Engineer: This site on a DUF2059 domain-containing protein from Candidatus Saccharibacteria is mostly helical, with glutamates lying among hydrophobic side chains. How can a nanobody cover the greasy patches while accommodating the charges?

Target: MFQLDDKFFEGIGIERMSPEEAAVFKQHVQEELEARIGERIMDGFSSEKLEEFEQIMDDAPGFVDNWLRLNVPDFRNDKTFAALVQNNNGQETRQVISEFASLKWLEINRPDFNQISMLVIKEMQDELKANIDKIFS

Starting nanobody: QVQLQESGGGLVQAGGSLRLSCAASGSISSLNLWTWYRQAPGKQREWVATMFSNGSTYYASSVEGRFTLSRDNAKNTVYLQMNSLKPEDTAVYYCNLRESLVGYWGQGTQVTVSS

Predicted complex (target, then binder):
């Protein structure tokens, strides 16, 4: 998930807050970003597609392995899968397999994921700048 | 359009306790942020404490260990338990509820701590 940096918060008046309050505010904005991205990414999928994604995330019995067989043959040779396994101490757990399948599902079904995320980030930054007095009053 | 009502303020001797309430009318979103601020005469408004929708709480260093946030989701109410009160805690206390990026303010409740 995208992490907001200090450049995102420049020009919105966050310096009007104490460091303690600013940290809490930044955490809130990060949570709002994640919620908006999640909503935007999932918008417009059929109920069938949403159920498919849920079954992958839940590691539904037999579903993930079959989905990978059909959609990502030779997935164990995938560089992303190798990286996930390496980051998990070389252990190819069900969680790693389910996580990999979720990433591939998003890549296949939302190839514009990064573009959507950047649009949401820009929209939120514009909203913060436009409402600076209401936000910090 | 949410309306907030603070209550529970009053006069108390140093070392005493008060519990402030902030009740919201209307619907509030599941992603919300409750914040208490205070403002003493002639001073800038000061952040006191914040509660996230997941229940995580954060406090200004000046009140940490003495003040505790809690809430009752069924009543859309947040509480600020203030213990070991000091004269420097004297202020008007304001509740703020932030939904998304928009904040709603209450009218404030006076807390006076006598020495």
């Amino acid at each position: 998930m995208f992490q907001l940096d200090d450049k995102f918060f420049e020009g919105i008046g966050i310096e009007r807050m104490s460091p303690e309050e600013a940290a809490v505010f930044k955490q809130h904005v990060q949570e709002e970003l994640e919620a908006r991205i999640g909503e935007r990414i999932m918008d417009g999928f059929s109920s069938e597609k949403l159920e498919e994604f849920e079954q992958i995330m839940d590691d539904a019995p037999g579903f993930v392995d079959n989905w990978l067989r059909l959609n990502v043959p030779d997935f164990r040779n995938d560089k992303t899968f190798a990286a996930l396994v390496q980051n998990n101490n070389g252990q190819e757990t069900r969680q790693v397999i389910s996580e990999f399948a979720s990433l591939k599902w998003l890549e296949i079904n939302r190839p514009d994921f990064n573009q959507i995320s950047m649009l949401v980030i820009k929209e939120m930054q514009d909203e913060l700048k436009a409402n600076i007095d209401k936000i910090f009053s | 359009q949410v309306q907030l009502q603070e209550s529970g303020g009053g006069l108390v001797q140093a070392g005493g306790s008060l519990r402030l309430s902030c009740a919201a009318s209307g619907s509030i979103s599941s992603l919300n942020l409750w914040t208490w601020y205070r403002q003493a005469p002639g001073k800038q408004r000061e952040w006191v404490a914040t509660m996230f929708s997941n229940g995580s709480t954060y406090y200004a260093s000046s009140v940490e260990g003495r003040f505790t946030l809690s809430r009752d989701n069924a009543k859309n109410t947040v509480y600020l338990q203030m213990n070991s009160l000091k004269p420097e805690d004297t202020a008007v206390y304001y509740c703020n509820l932030r939904e998304s990026l928009v904040g709603y303010w209450g009218q404030g409740t006076q807390v006076t701590v006598s020495s």

Analyst: We can compare substitutions, numbering each chain sequentially rather than by an antibody scheme. All structures and effects here are computed, with no laboratory measurement behind them.

Engineer: What does R98A/E99Q do in the binder's CDR3?

Analyst: It is predicted to weaken binding sharply. R98 hydrogen-bonds to the backbone of target I135, which alanine's side chain cannot do, while E99 has no steady contact. The variant has no reliable pose, so the cause is uncertain.

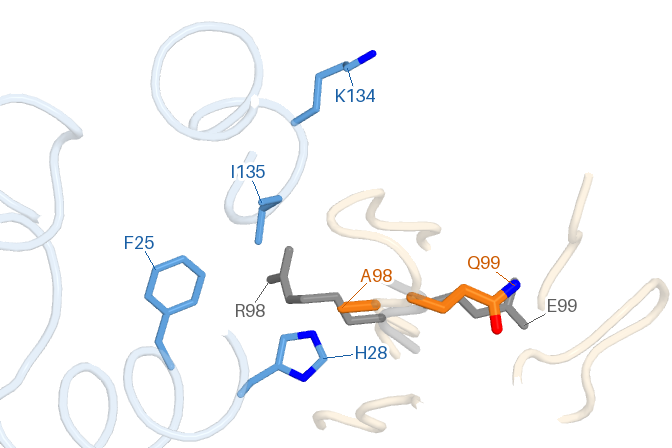
R98A/E99Q near target F25, H28, K134 and I135, with old side chains gray, new ones orange and target residues blue. These views use one predicted model apiece and draw its polar contacts as dashes; the text follows the consensus of the predictions, so the two can differ.

Engineer: And L33R/S100N, in CDR1 and CDR3?

Analyst: Predicted binding weakens greatly here too. L33 rests against target H28, and S100 hydrogen-bonds to target H28, E32 and R36. Added charge or bulk may fit poorly, but no dependable pose shows how.

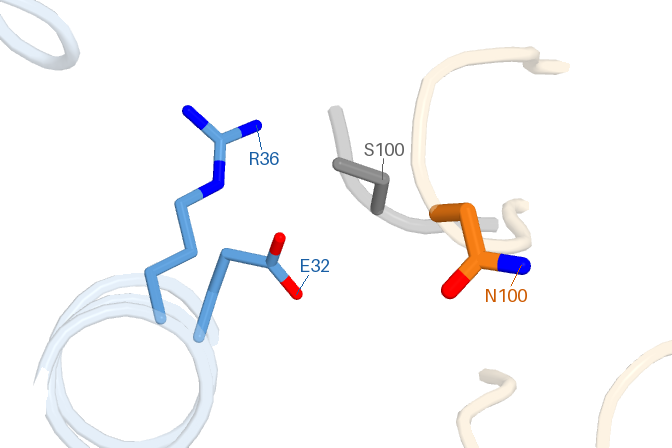
S100N, overlaid on the earlier pose, beside target E32 and R36.

Engineer: What about N32Y/R98V?

Analyst: This pair is predicted to strengthen binding and becomes the running best. V98 trades arginine's backbone hydrogen bond for nonpolar contact with target I135, while Y32 in CDR1 only grazes target H28. S100 loses its hydrogen bonds, but L33 reaches target F25, and framework R45 and W105 engage target F136. Better hydrophobic seating may outweigh those losses, though neither substitution is isolated.

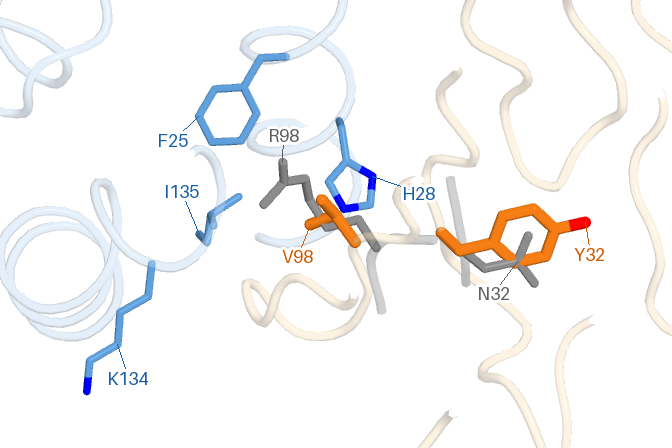
N32Y/R98V near target F25, H28, K134 and I135.

Engineer: Building on that, F52L/E99Q?

Analyst: Binding is predicted to strengthen again, so both carry forward. In CDR2, L52 keeps the ring's contacts with target V24 and Q27 but gives up H28 and E31. Binder L31 leaves target E32, and position 99 still has no steady partner. These contacts don't explain the gain.

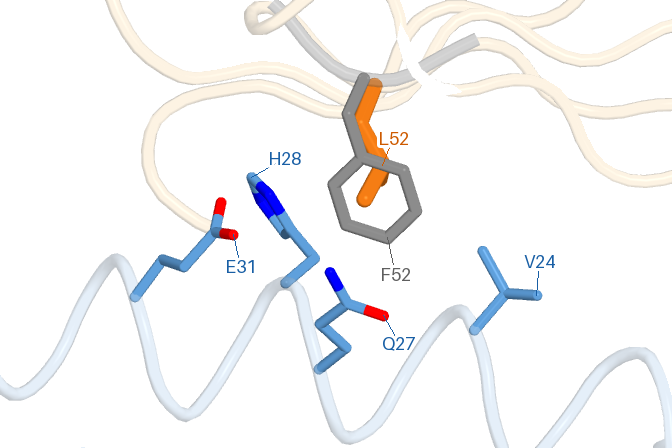
F52L beside target V24, Q27, H28 and E31.

Engineer: How does L33N/N96Q fare?

Analyst: Predicted binding is essentially unchanged, and the running best stays. Q96 in CDR3 hydrogen-bonds to the backbone of target I135, and L101's backbone bonds to target N131. However, N33 loses target F25 and W105 loses target F136, so polar gains may offset nonpolar losses.

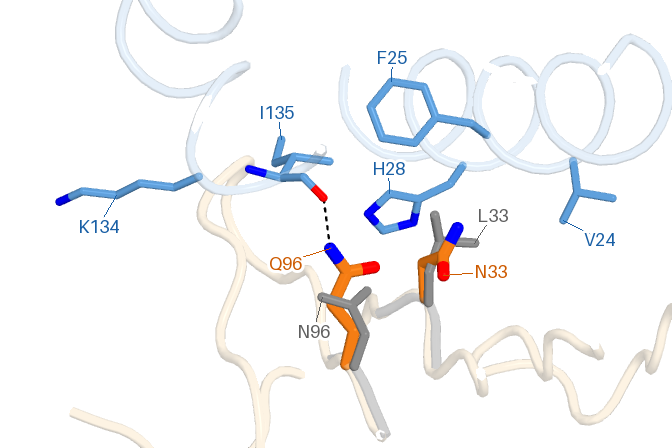
L33N/N96Q near target V24, F25, H28, K134 and I135.

Engineer: And Y32N/L33I, both in CDR1?

Analyst: Together they are predicted to weaken binding. Position 32 skims target H28 either way, while I33 keeps H28 but loses target F25. Branching near the backbone may limit its reach, but N33 also lost F25 without a net penalty, so removing the tyrosine could matter.

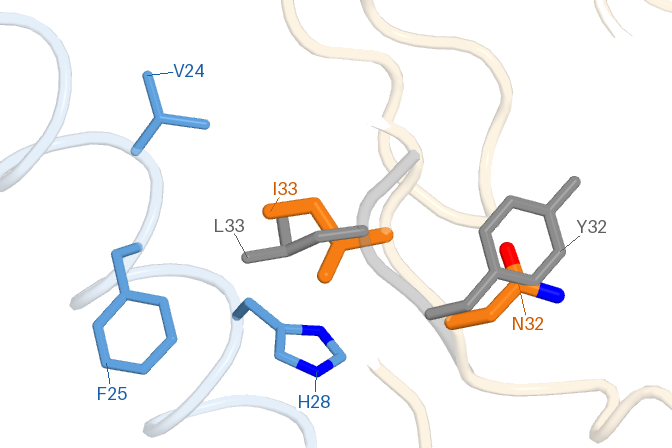
Y32N/L33I near target V24, F25 and H28.

Engineer: What comes of N54G/V102L?

Analyst: Little changes in predicted binding, and neither is kept. G54 in CDR2 gives up a faint touch on target E31. L102 in CDR3 brushes target N131 as well as I135, and L101's backbone bonds to N131, apparently without net benefit.

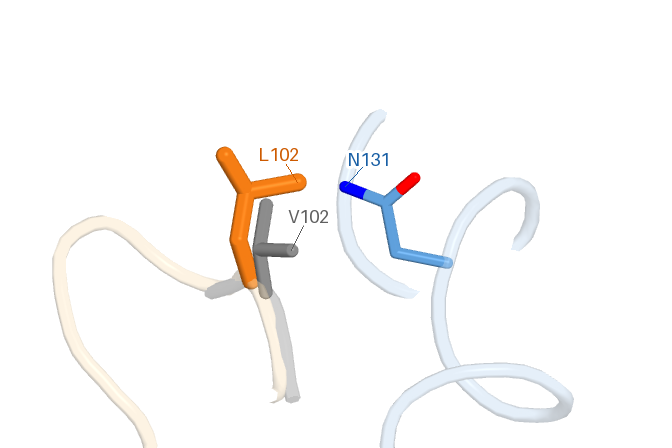
V102L beside target N131.

Engineer: Suppose we take L31A/L52F?

Analyst: That is predicted to weaken binding severely, leaving no trustworthy pose. Alanine shortens the CDR1 leucine lying against target E31, and phenylalanine replaces the leucine on target V24 and Q27. Earlier designs accommodated F52, which casts suspicion on L31A or the combination.

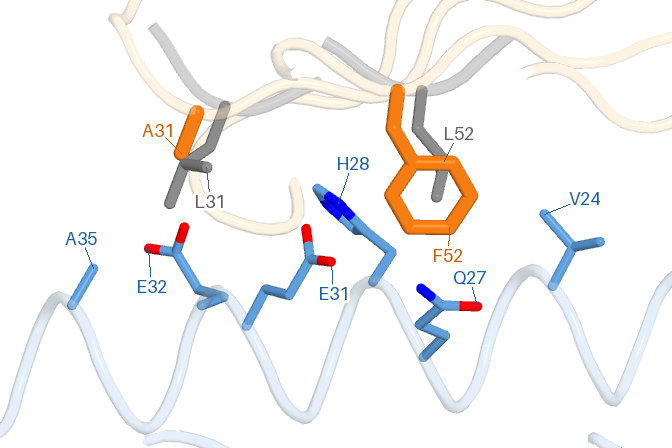
L31A/L52F near target V24, Q27, H28, E31, E32 and A35.

Engineer: What happens with L33Y/V102H?

Analyst: Predicted binding holds about level, so the running best stands. Y33 adds target V24 to F25 and H28, H102 hydrogen-bonds to target N131, and L101 reaches target E127. Both rings seem to fit, but the extra contacts bring no evident advantage.

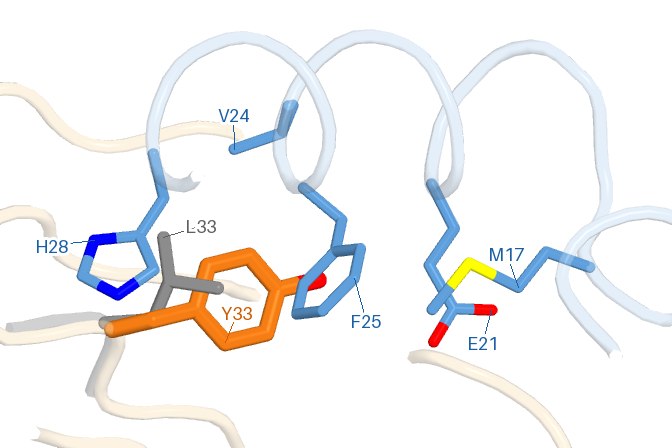
L33Y among target M17, E21, V24, F25 and H28.

Engineer: And V98S/L101W, in CDR3?

Analyst: The variant is predicted to weaken binding. L101 lies against target E32, M124 and L128; tryptophan extends to V29, E127, N131 and I135, hydrogen-bonding to E127. Meanwhile, S98 retains only a trace of valine's contact with target I135. Losing that nonpolar contact, or accommodating the large ring, may cost more than is gained.

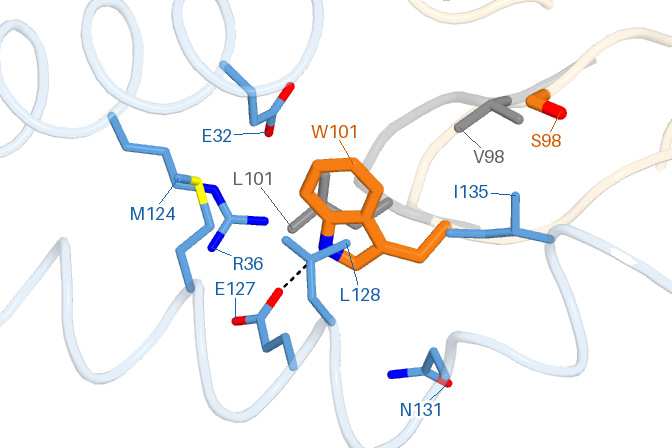
V98S/L101W near target E32, R36, M124, E127, L128, N131 and I135.

Engineer: What does L31E/S100A do?

Analyst: Weaker binding is predicted. The new glutamate still touches target E31, but now brings negative charges together, making repulsion a plausible cause. Position 100 only brushes target E32, R36 and E127, before and after.

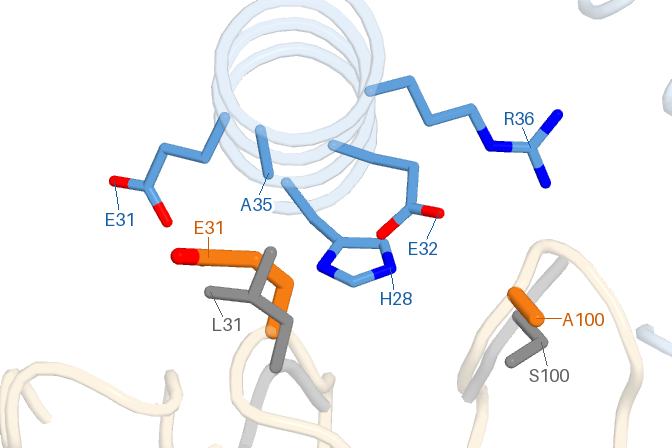
L31E/S100A near target H28, E31, E32, A35 and R36.

Engineer: How about L52K/V102T?

Analyst: These are predicted to strengthen binding, giving a new running best. K52 keeps target V24, hydrogen-bonds to Q27 and forms a salt bridge with E31. Lysine's hydrocarbon stem and charged tip seem suited to that mixed surface. T102 settles against target N131, L101 gains target E127 and N131, and L33 reaches target V24 as T50 leaves it. The credit belongs to the pair.

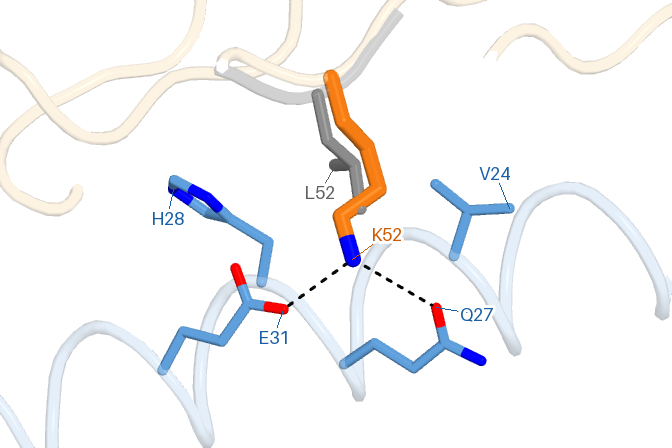
L52K beside target V24, Q27, H28 and E31.

Engineer: From there, L33M/V98P?

Analyst: A large weakening of binding is predicted, with no credible pose. L33 covers target V24, F25 and H28, while V98 now lightly touches target F25, H28 and I135. Proline might distort CDR3, or flexible methionine might fit less snugly.

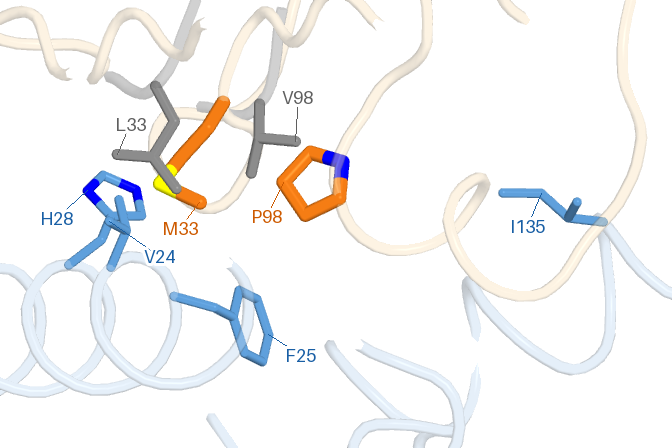
L33M/V98P near target V24, F25, H28 and I135.

Engineer: And Y32L/L101Q?

Analyst: They are predicted to weaken binding. Q101 keeps target M124, E127, L128 and the backbone bond to N131, but loses E32 and R36; a polar amide may suit this partly greasy patch less. Position 32 still grazes target H28, yet L31 loses target E31 and L33 loses target V24, so tyrosine may have been supporting CDR1.

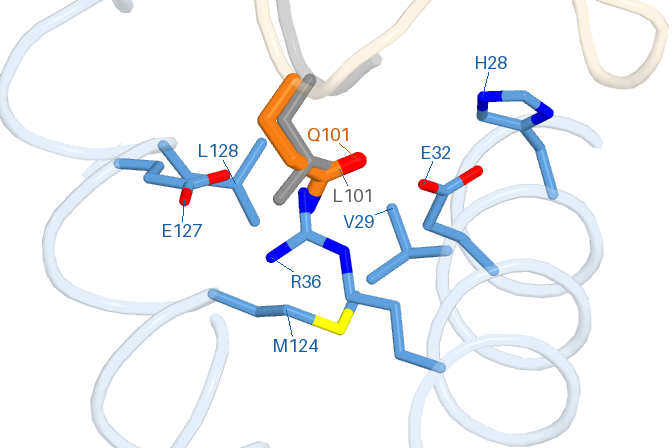
L101Q among target H28, V29, E32, R36, M124, E127 and L128.

Engineer: What about L31V/V98A?

Analyst: Predicted binding weakens. V31 keeps target E31 and adds E32, while A98 loses a light touch on target F25. Both side chains shrink, perhaps loosening the fit, though the contacts explain little.

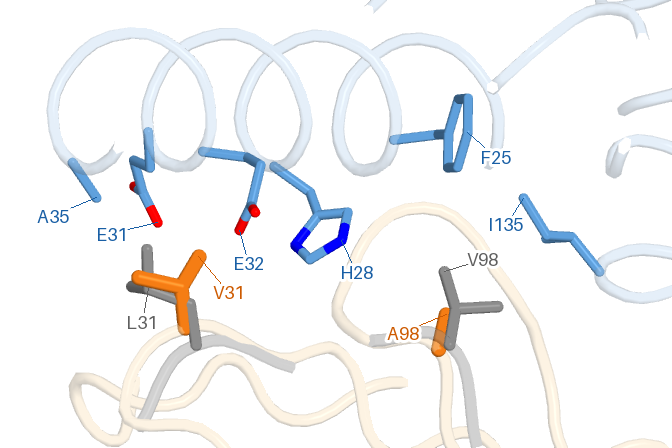
L31V/V98A near target F25, H28, E31, E32, A35 and I135.

Engineer: Which design is best overall?

Analyst: The one carrying N32Y/F52K/R98V/E99Q/V102T relative to the start. It is predicted to bind far more strongly, with a confidently modelled interface.

Final nanobody: QVQLQESGGGLVQAGGSLRLSCAASGSISSLYLWTWYRQAPGKQREWVATMKSNGSTYYASSVEGRFTLSRDNAKNTVYLQMNSLKPEDTAVYYCNLVQSLTGYWGQGTQVTVSS

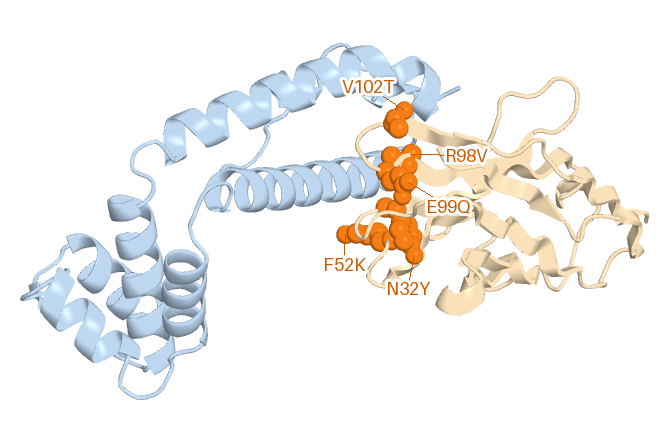
The final complex, with the target pale blue, the binder pale orange and side chains differing from the start as orange spheres.

Engineer: So what does this target want from a binder?

Analyst: The predictions favor moderately sized hydrophobic side chains with well-placed polar partners. Binder L33 covers target V24, F25 and H28, L101 spans the patch around target M124 and L128, and V98 sits near target I135. K52 complements target Q27 and E31, L31 also rests on that glutamate, and T102 meets target N131. Every variant replacing Y32 fares worse, despite its slight contact.

The framework contributes too: Y37 and W47 meet target E21, and R45 and W105 hold target F136 and S137, while Y58 in CDR2 covers target V24.

The predictions disfavor variants with an acidic or smaller residue at binder position 31, arginine at 33, alanine, serine or proline at 98, and tryptophan or glutamine at 101. Since the substitutions come in pairs, each preference is an inference, and extra contacts alone do not ensure stronger predicted binding.